# Mutating a helical minibinder against a bacterial JAB domain-containing protein

A tyrosine marked the binding site on this bacterial JAB domain-containing protein. It sat in a loop with a glycine and an isoleucine, alongside strands that offered a mixture of hydrophobic, polar and charged side chains. The binder was a helical miniprotein of 67 residues.

Target sequence: MLIHVKMTRHVYEKMRADLNRPHDFAYERVGFIFARKDTADKDAILLLATEYYPVPDVHYIDDPKVGAKINSSAIRSVMERAYSSKECILHVHQHDHSGAPRFSRLDRLEYNKMIPSFHNIGGGAIHGALVFSLDNAVGLVWTSKHDSPEPVRKLTIVGYPIETLKPGAGLYV

Starting binder: SEDEIKDEILRQLEDFLRFARHQGVEVPPAIVEAVALAKANKDRMSVEQLEELLKFVAEWLKKNSKN

The predicted pose of the binder on its target:
Amino acid sequence: MLIHVKMTRHVYEKMRADLNRPHDFAYERVGFIFARKDTADKDAILLLATEYYPVPDVHYIDDPKVGAKINSSAIRSVMERAYSSKECILHVHQHDHSGAPRFSRLDRLEYNKMIPSFHNIGGGAIHGALVFSLDNAVGLVWTSKHDSPEPVRKLTIVGYPIETLKPGAGLYV
Amino acid sequence: SEDEIKDEILRQLEDFLRFARHQGVEVPPAIVEAVALAKANKDRMSVEQLEELLKFVAEWLKKNSKN
């Protein structure tokens, strides 16, 4: 089963604009994307990114040992926002380099704590994380609470201008 | 190639209809018809004509989504 994330250019630009904002003490920013799962294609699960949710500055914890740290109120707000519509949640952050980004070991440990909580929302939603570089992205999606994550096989920015790059350029684990 | 670009534009037009459906946004019949006609007349339409339709549909969804 192939995981394909699709983002409108508008949502993508809102996300990048927020993630690029400097923070008073954090070295990077984090945010969340809400997506709708579309399974009409038998060979793929589409995650249609419909909204970007910036984490408010008040929810950042000053911890110089990590790039960004957010409190439980941020996690609760995200879950509450996604609960009524049973939306899929994608944690997002970025790195200031070109080329394929990677999830750190600390990222993976944090997701192992956070993602199972998102699965308690129910409704068949699946959850994950994306990390972006200047020109690339990778992603992981947990299709169930207890299984290992699946890689995002493709991310498409939908809208003008049209990208004519080869299929599969950019997004892999 | 020009044919690959047209195919991607048509695919993205369908994607915008998917986005609208999943957000509970009613698509005007005129937009549904325009996308259907573009698919049926791919060979008779230029890339520029298809891009203009894509820009219109993208702006329509942005304006009518709750985000």
């Amino acid at each position: 089963m192939l995981i394909h994330v699709k983002m409108t250019r508008h949502v993508y630009e809102k996300m990048r604009a927020d993630l690029n904002r400097p923070h008073d003490f954090a070295y990077e920013r984090v945010g969340f994307i809400f997506a709708r799962k579309d399974t009409a294609d038998k060979d793929a699960i589409l995650l249609l990114a419909t909204e970007y949710y910036p984490v408010p500055d008040v929810h950042y914890i000053d911890d110089p040992k990590v790039g960004a740290k957010i409190n439980s109120s941020a996690i609760r707000s995200v879950m509450e926002r996604a609960y009524s519509s049973k939306e899929c949640i994608l944690h997002v952050h970025q790195h200031d380099h070109s080329g394929a980004p990677r999830f750190s070991r600390l990222d993976r440990l944090e997701y192992n704590k956070m993602i199972p909580s998102f699965h308690n929302i129910g409704g068949g939603a699946i959850h994950g994380a994306l990390v972006f570089s200047l020109d690339n992205a990778v992603g992981l999606v947990w299709t169930s609470k207890h299984d290992s994550p699946e890689p995002v096989r493709k991310l498409t920015i939908v809208g003008y201008p049209i990208e004519t790059l080869k299929p599969g350029a950019g997004l892999y684990v | 190639s020009e044919d690959e670009i047209k195919d991607e534009i048509l695919r993205q037009l369908e994607d915008f209809l998917r986005f609208a459906r999943h957000q509970g946004v009613e698509v005007p019949p005129a937009i549904v018809e325009a996308v259907a006609l573009a698919k049926a007349n791919k060979d008779r339409m230029s890339v520029e004509q298809l891009e203009e339709l894509l820009k219109f549909v993208a702006e329509w969804l942005k304006k009518n989504s709750k985000n």

All structures and outcomes described here were computed, and none was confirmed by experiment. Each mutant was built from the best design so far, called the baseline, and compared with it. Mutations always refer to the binder.

## Helix 1 and the target's strands

The first mutant combined D15E and F16S in helix 1. Asp15 had formed a salt bridge with target Lys6 and touched target Val158, while Phe16 had rested on the target's Thr8, Val158 and Gly159. Compared with the baseline, the pair produced much looser predicted binding, and no reliable pose emerged. Serine may have been too small and polar to cover Val158, and the longer glutamate may have fitted poorly, but the two effects could not be separated.

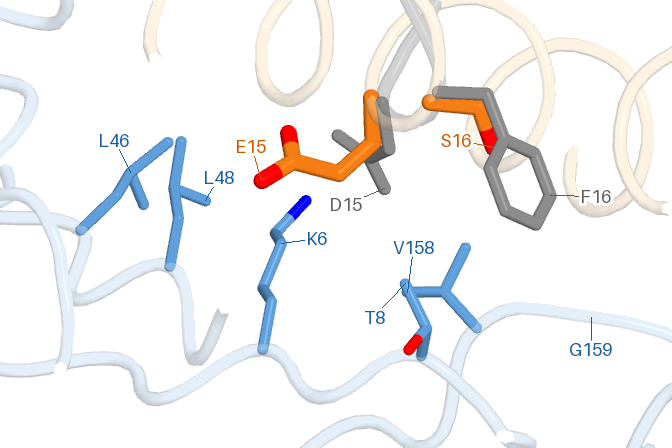
D15E and F16S, laid onto the baseline pose near target Lys6, Thr8 and Val158, with old side chains in gray, new ones in orange and target residues in blue. Only one of the repeated predictions is pictured each time, with dashes for its possible hydrogen bonds; the description keeps to bonds found in a majority of the models.

Q12I and R18H came next. Gln12 had touched target Val158 and hydrogen-bonded to the backbone of target Gly159, and Arg18 had lain against target Leu46, near the like charge of target Lys6. The mutant was predicted to bind far less strongly, and its position on the target was uncertain. Isoleucine branches close to the backbone and histidine lacks arginine's reach, so either could have disturbed the fit.

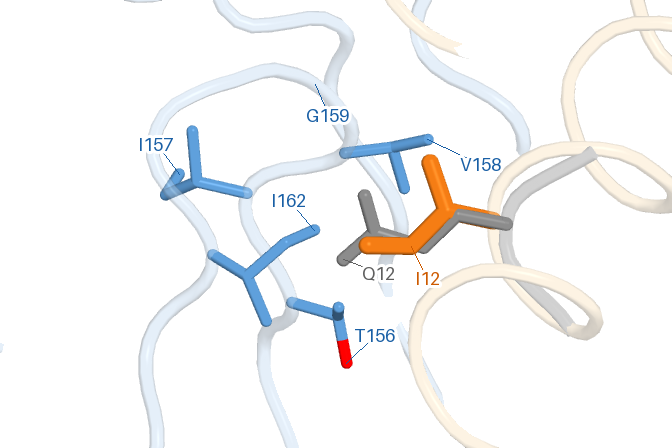
Q12I, laid onto the baseline pose beside target Val158, Gly159 and Ile162.

F16W enlarged the ring lying over the target's Thr8, Val158 and Gly159, while K62G removed a helix 3 side chain that had touched target His10. Computed affinity turned out much lower, with no dependable pose. Tryptophan may have crowded the interface, although glycine, which favors helices poorly, could also have loosened helix 3.

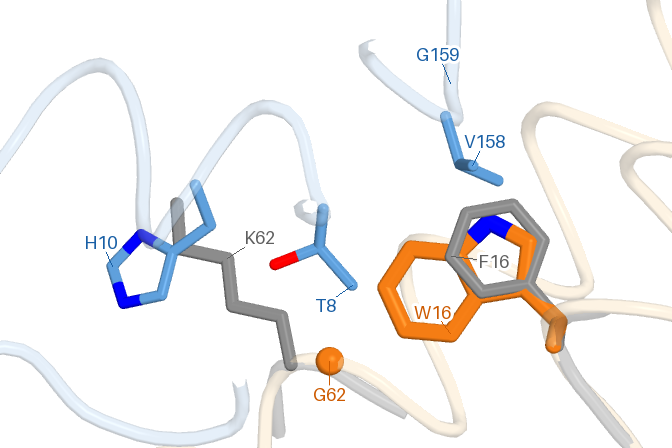
F16W and K62G, laid onto the baseline pose with target Thr8, His10, Val158 and Gly159.

Another mutant paired D15S with F16L, replacing the salt-bridge partner of target Lys6 and the neighboring ring on target Val158. With these swapped in, the design ended up a far weaker binder in the prediction and could not be placed with confidence. Serine cannot supply the charge that had paired with Lys6, which was a plausible cause, though this mutant alone could not apportion the loss.

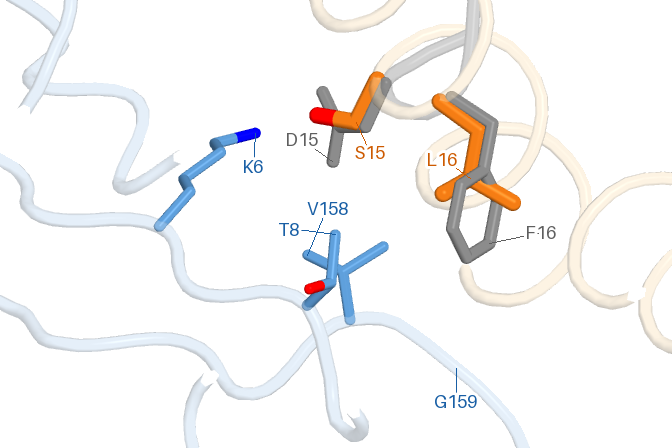
D15S and F16L, laid onto the baseline pose near target Lys6, Thr8 and Val158.

R18Y, made alone, replaced the arginine that had touched target Leu46 close to target Lys6. Affinity was estimated to be far below that of the baseline. Tyr18 packed against the target's Leu46 and Leu48, while binder Phe19 lost touch with target Ala49. These small shifts did not explain so large a loss, but removing an apparent charge repulsion was evidently no guarantee of a gain.

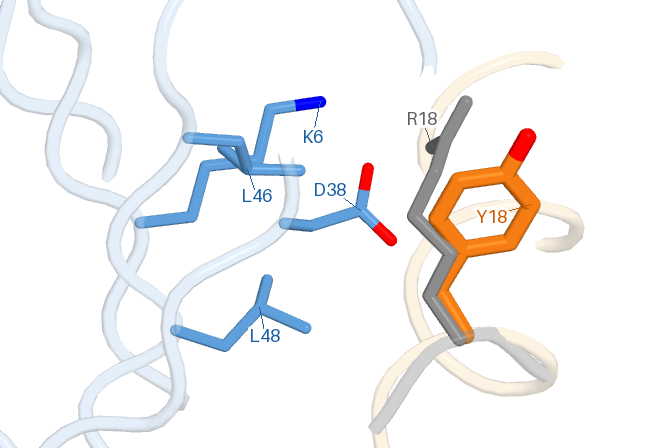
R18Y among target Lys6, Asp38, Leu46 and Leu48.

Q12Y and K62N altered the glutamine at target Val158 and Gly159 and the lysine at target His10. Together they produced much looser modelled binding. Tyr12 spread over the target's Thr156, Val158 and Ile162 without the hydrogen bond to Gly159, and Asn62 hydrogen-bonded to target His10. Binder Glu51 also left target Tyr160. The bulky ring may have shifted the helices, but neither mutation was tested alone.

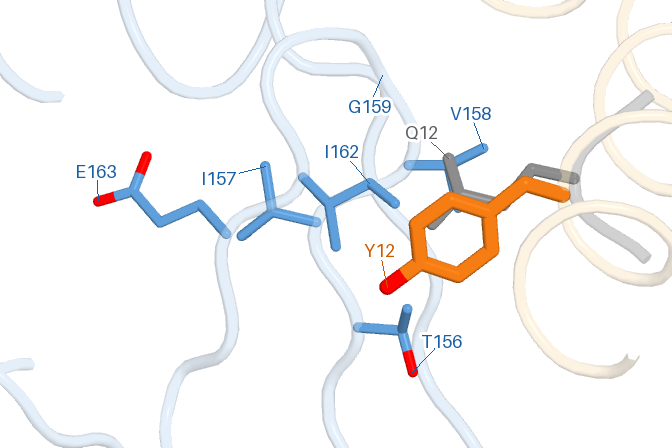
Q12Y beside target Thr156, Val158, Gly159 and Ile162.

## The Tyr160 loop and the flanks of the site

L54A shortened the helix 3 leucine that had packed against target Ile162. This mutant was expected to bind far less strongly, and it had no trustworthy pose. Because alanine suits a helix well, the likelier cause was lost hydrophobic bulk, either against Ile162 or within the binder itself.

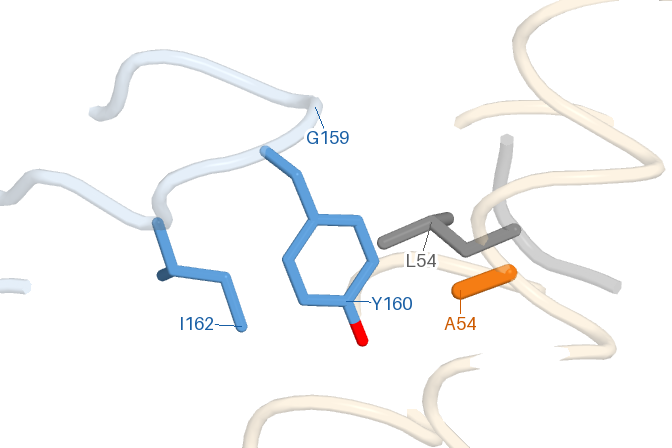
L54A opposite target Gly159, Tyr160 and Ile162.

E8D was then combined with F16T. Glu8 had only grazed the target's Thr156 and Ile162, whereas Phe16 had covered the target's Thr8, Val158 and Gly159. Predicted affinity came out much lower, and the binding mode was unresolved. Threonine offers little hydrophobic surface, and both new residues favor helices less than those they replaced, so packing or helix stability may have suffered.

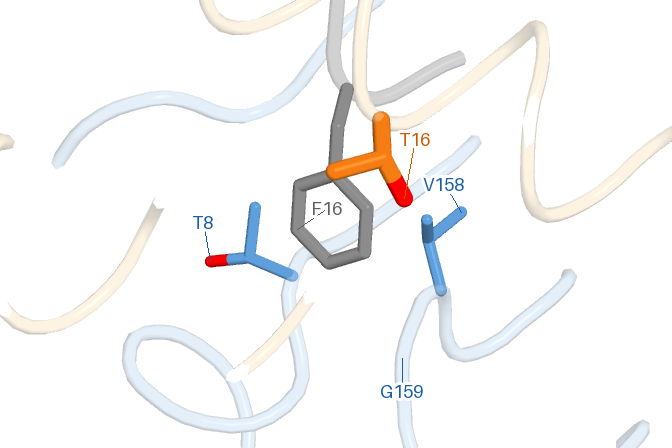
F16T near target Thr8, Val158 and Gly159.

E8D appeared again with K55P, which replaced the helix 3 lysine lying against target Tyr160. The swap left the design a much weaker binder by computation, with no convincing pose. Proline lacks the backbone NH needed within a helix and probably distorted helix 3, although a contribution from Asp8 could not be excluded.

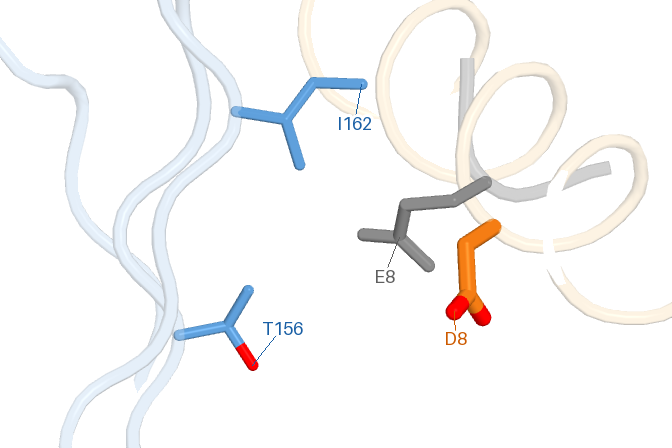
E8D near target Thr156 and Ile162.

I9S and F16H changed two hydrophobic residues of helix 1, the first of which had touched target Ile162 and the second the target's Thr8, Val158 and Gly159. The mutant's estimated affinity was far lower than the baseline's. The binder adopted a different pose, in which neither Ser9 nor His16 kept a steady contact with the target. Making both positions more polar probably left too little hydrophobic surface to hold the original arrangement.

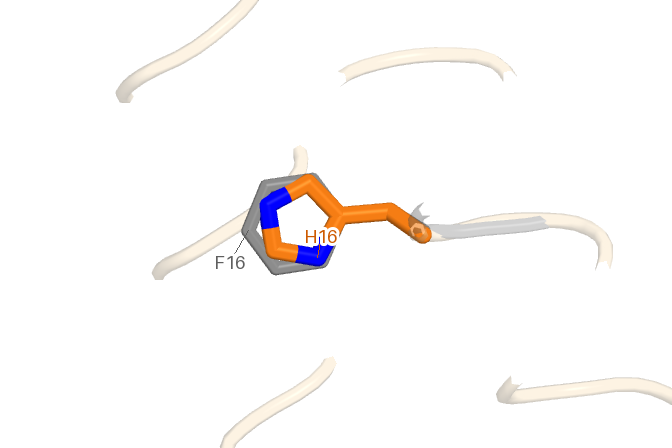
F16H, with the old binder laid onto the new pose and no target residue close enough to be drawn.

R18Q was paired with N67V. Arg18 had touched target Leu46, and Asn67, at the binder's C-terminus, had touched target Glu51. Relative to the baseline, the pair gave much looser predicted binding and no well-defined complex. Every replacement of Arg18 had now accompanied a large loss, suggesting that its length or charge was useful, though Val67 might have contributed here.

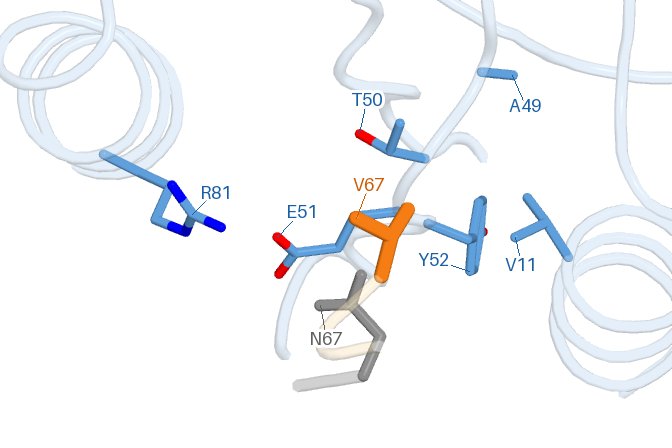
N67V, laid onto the baseline pose near target Ala49, Thr50 and Glu51.

F19M and K55M placed methionine on both contacting helices. Phe19 had lain across the target's Lys6, Met7, Thr8, Leu48, Ala49 and Thr50, and Lys55 against target Tyr160. The prediction was that this mutant bound far less strongly, without a reliable pose. A flexible methionine may have been a poor substitute for a flat ring spanning neighboring strands, but the effect of K55M was not isolated.

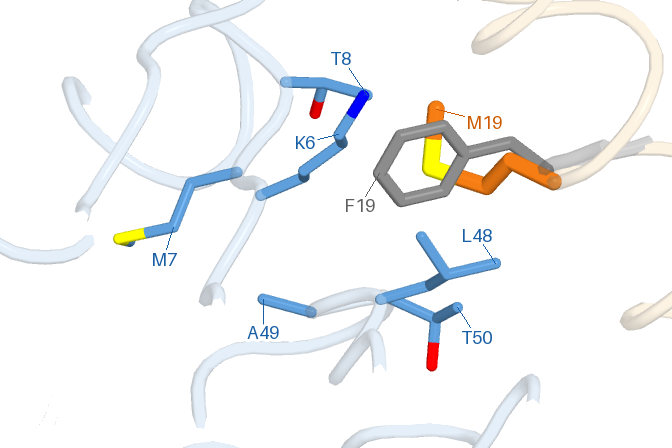
F19M, laid onto the baseline pose over target Lys6, Met7, Thr8, Leu48, Ala49 and Thr50.

## The surface from Val158 to Ile162

F16L was next made by itself, replacing the ring on the target's Thr8, Val158 and Gly159. Computed affinity turned out higher, and this mutant became the baseline. Leu16 touched only target Val158, but binder Phe19 now reached Val158 too, and binder Arg18 met target Asp38. A smaller side chain that was still hydrophobic apparently let its neighbors settle more closely. The result also pointed to D15S as the damaging mutation in the earlier D15S and F16L pair.

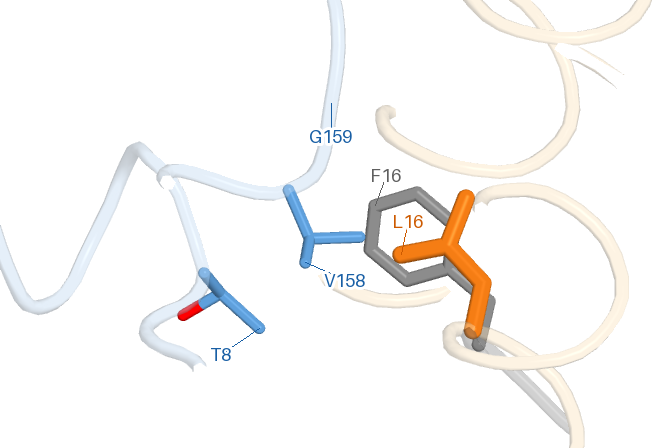
F16L beside target Thr8, Val158 and Gly159.

L54P replaced the leucine that, in the new baseline, touched the target's Gly159 and Ile162. With proline swapped in, the design was modelled as a far weaker binder. Pro54 made no persistent contact with the target. It probably both removed the hydrophobic packing and disrupted helix 3.

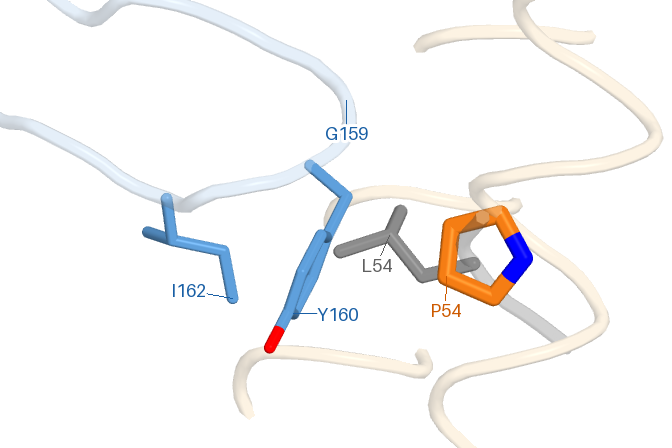
L54P opposite target Gly159, Tyr160 and Ile162.

L16Y and K62Y introduced tyrosines in place of the leucine on target Val158 and the lysine on target His10. Affinity was estimated to be lower than that of the baseline. Tyr16 touched the target's Val158 and Gly159 and hydrogen-bonded to the Val158 backbone, while Tyr62 stayed against His10. Binder Arg18, however, lost its salt bridge to target Asp38 and its contact with target Leu48. Restoring a ring at position 16 may have undone the closer fit, although Tyr62 could have shared responsibility.

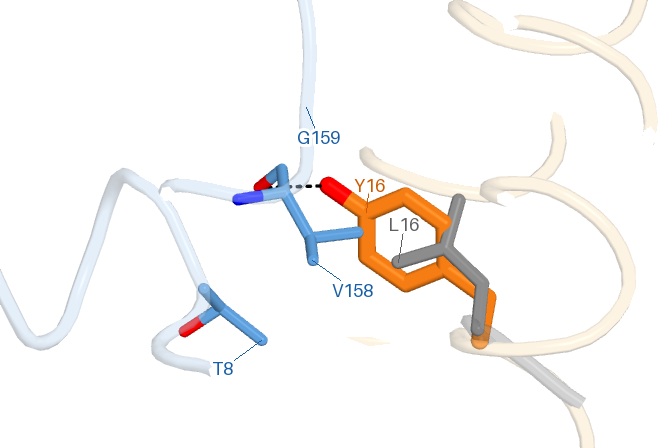
L16Y beside target Thr8, Val158 and Gly159.

I9W enlarged the helix 1 isoleucine that had packed against target Ile162. It produced much looser predicted binding than the baseline. Trp9 touched Ile162 and reached target Leu165, while binder Ala58 took over the contact with target Gly159 from binder Leu54. The large ring may have displaced helix 3 along the loop, offsetting any benefit from the added surface.

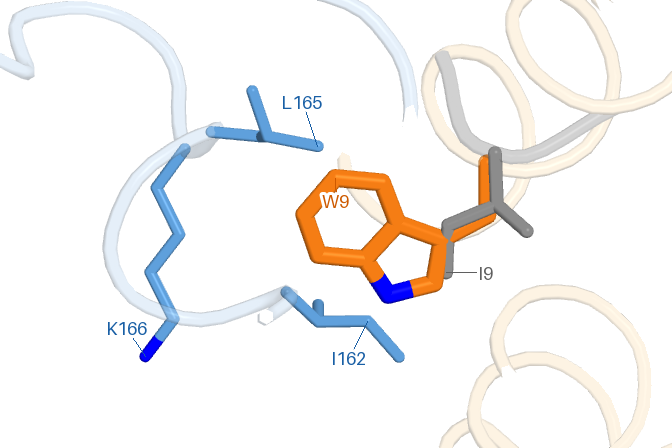
I9W near target Ile162, Leu165 and Lys166.

R11E and Q12L changed adjacent residues in helix 1. Arg11 had sat near the like charge of target Lys154, and Gln12 had touched the target's Val158 and Ile162 while hydrogen-bonding to the Gly159 backbone. The mutant was predicted to bind more strongly and became the baseline. Glu11 formed a salt bridge with target Lys6, and Leu12 kept the packing on Val158 and Ile162 without the hydrogen bond. Binder Leu54 gained target Tyr160 and binder Ala58 gained Gly159, though binder His22 lost a backbone hydrogen bond to target Arg36. An acid near lysines and a leucine on hydrophobic surface both made chemical sense, and neither could be credited alone.

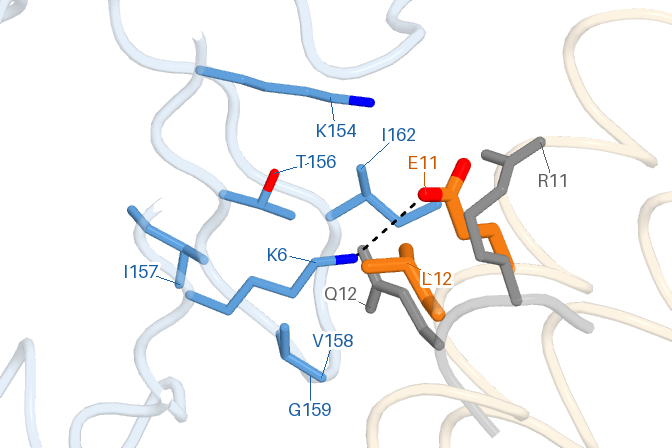
R11E and Q12L near target Lys6, Lys154, Val158 and Ile162.

## Helix 3 from the loop to Thr8

L54N put an amide in place of the leucine now lying against the target's Gly159, Tyr160 and Ile162. Modelled affinity turned out much lower. Asn54 hydrogen-bonded to the Gly159 backbone and still touched Ile162, but no longer Tyr160. Elsewhere, binder Arg18, Gln23 and Lys62 lost their contacts with target Leu48, Thr50 and His10, respectively. Together with the alanine and proline mutants, this suggested that position 54 needed hydrophobic bulk, for which a hydrogen bond was no substitute.

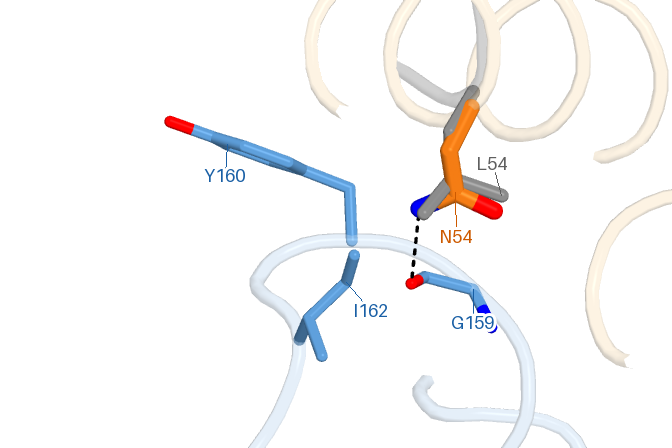
L54N opposite target Gly159, Tyr160 and Ile162.

I5K was combined with L61Y. Ile5, in helix 1, had made no steady target contact, and Leu61, in helix 3, had only brushed target Thr8. With both swapped in, the design ended up a stronger binder in the prediction, and the pair was kept. Lys5 likewise made no lasting contact, while Tyr61 packed on Thr8. Binder Ala58 gained target Tyr160, and binder Asn67 gained a backbone hydrogen bond with Thr8. In exchange, binder Phe19, His22 and Gln23 lost target Ala49, Arg36 and Thr50, respectively. Tyrosine's longer reach was the more direct explanation, but an indirect effect of Lys5 remained possible.

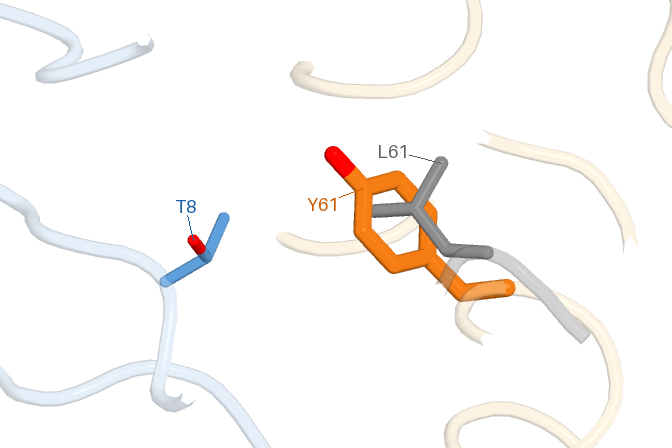
L61Y beside target Thr8.

## The interface as a whole

The best design carried I5K, R11E, Q12L, F16L and L61Y. Its interface was modelled with confidence, and it was predicted to bind far more strongly than the starting binder.

Final binder: SEDEKKDEILELLEDLLRFARHQGVEVPPAIVEAVALAKANKDRMSVEQLEELLKFVAEWYKKNSKN

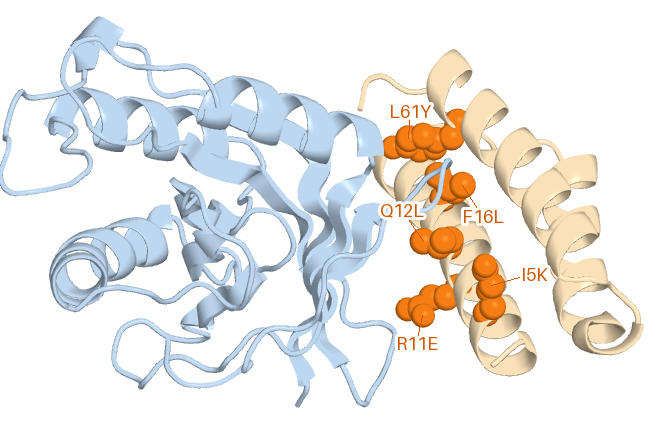
The final complex, with the target in pale blue, the binder in pale orange and the side chains that differ from the start as orange spheres.

The predictions favored medium-sized aliphatic side chains against the target surface from Val158 to Ile162. The clearest evidence came from binder position 16, where leucine outperformed phenylalanine, and position 54, where leucine outperformed alanine, proline and asparagine. Isoleucine was preferred to tryptophan at position 9, and Leu12 belonged to a favored pair. Binder Lys55 and Ala58 completed the cover of target Tyr160. Aromatic rings sat around target Thr8, where binder Phe19 spanned the strands and Tyr61 reached in from helix 3, although neither position was tested alone.

Around this core, the predictions favored acids at binder positions 11 and 15, facing target Lys6 and, for Glu11, target Lys154 as well. They also favored keeping binder Arg18 over target Leu46 and Leu48, despite the nearby positive charge. Binder His22, which was never mutated, hydrogen-bonded to target Asp38.

The predictions argued against large rings at positions 9 and 18 and, less certainly, at 12 and 16. They also disfavored small or polar residues in the hydrophobic patch, loss of the acid at position 15, and proline within helix 3. New contacts and hydrogen bonds appeared in several mutants with weaker predicted binding, so a side chain was best judged by how well the whole interface fitted around it.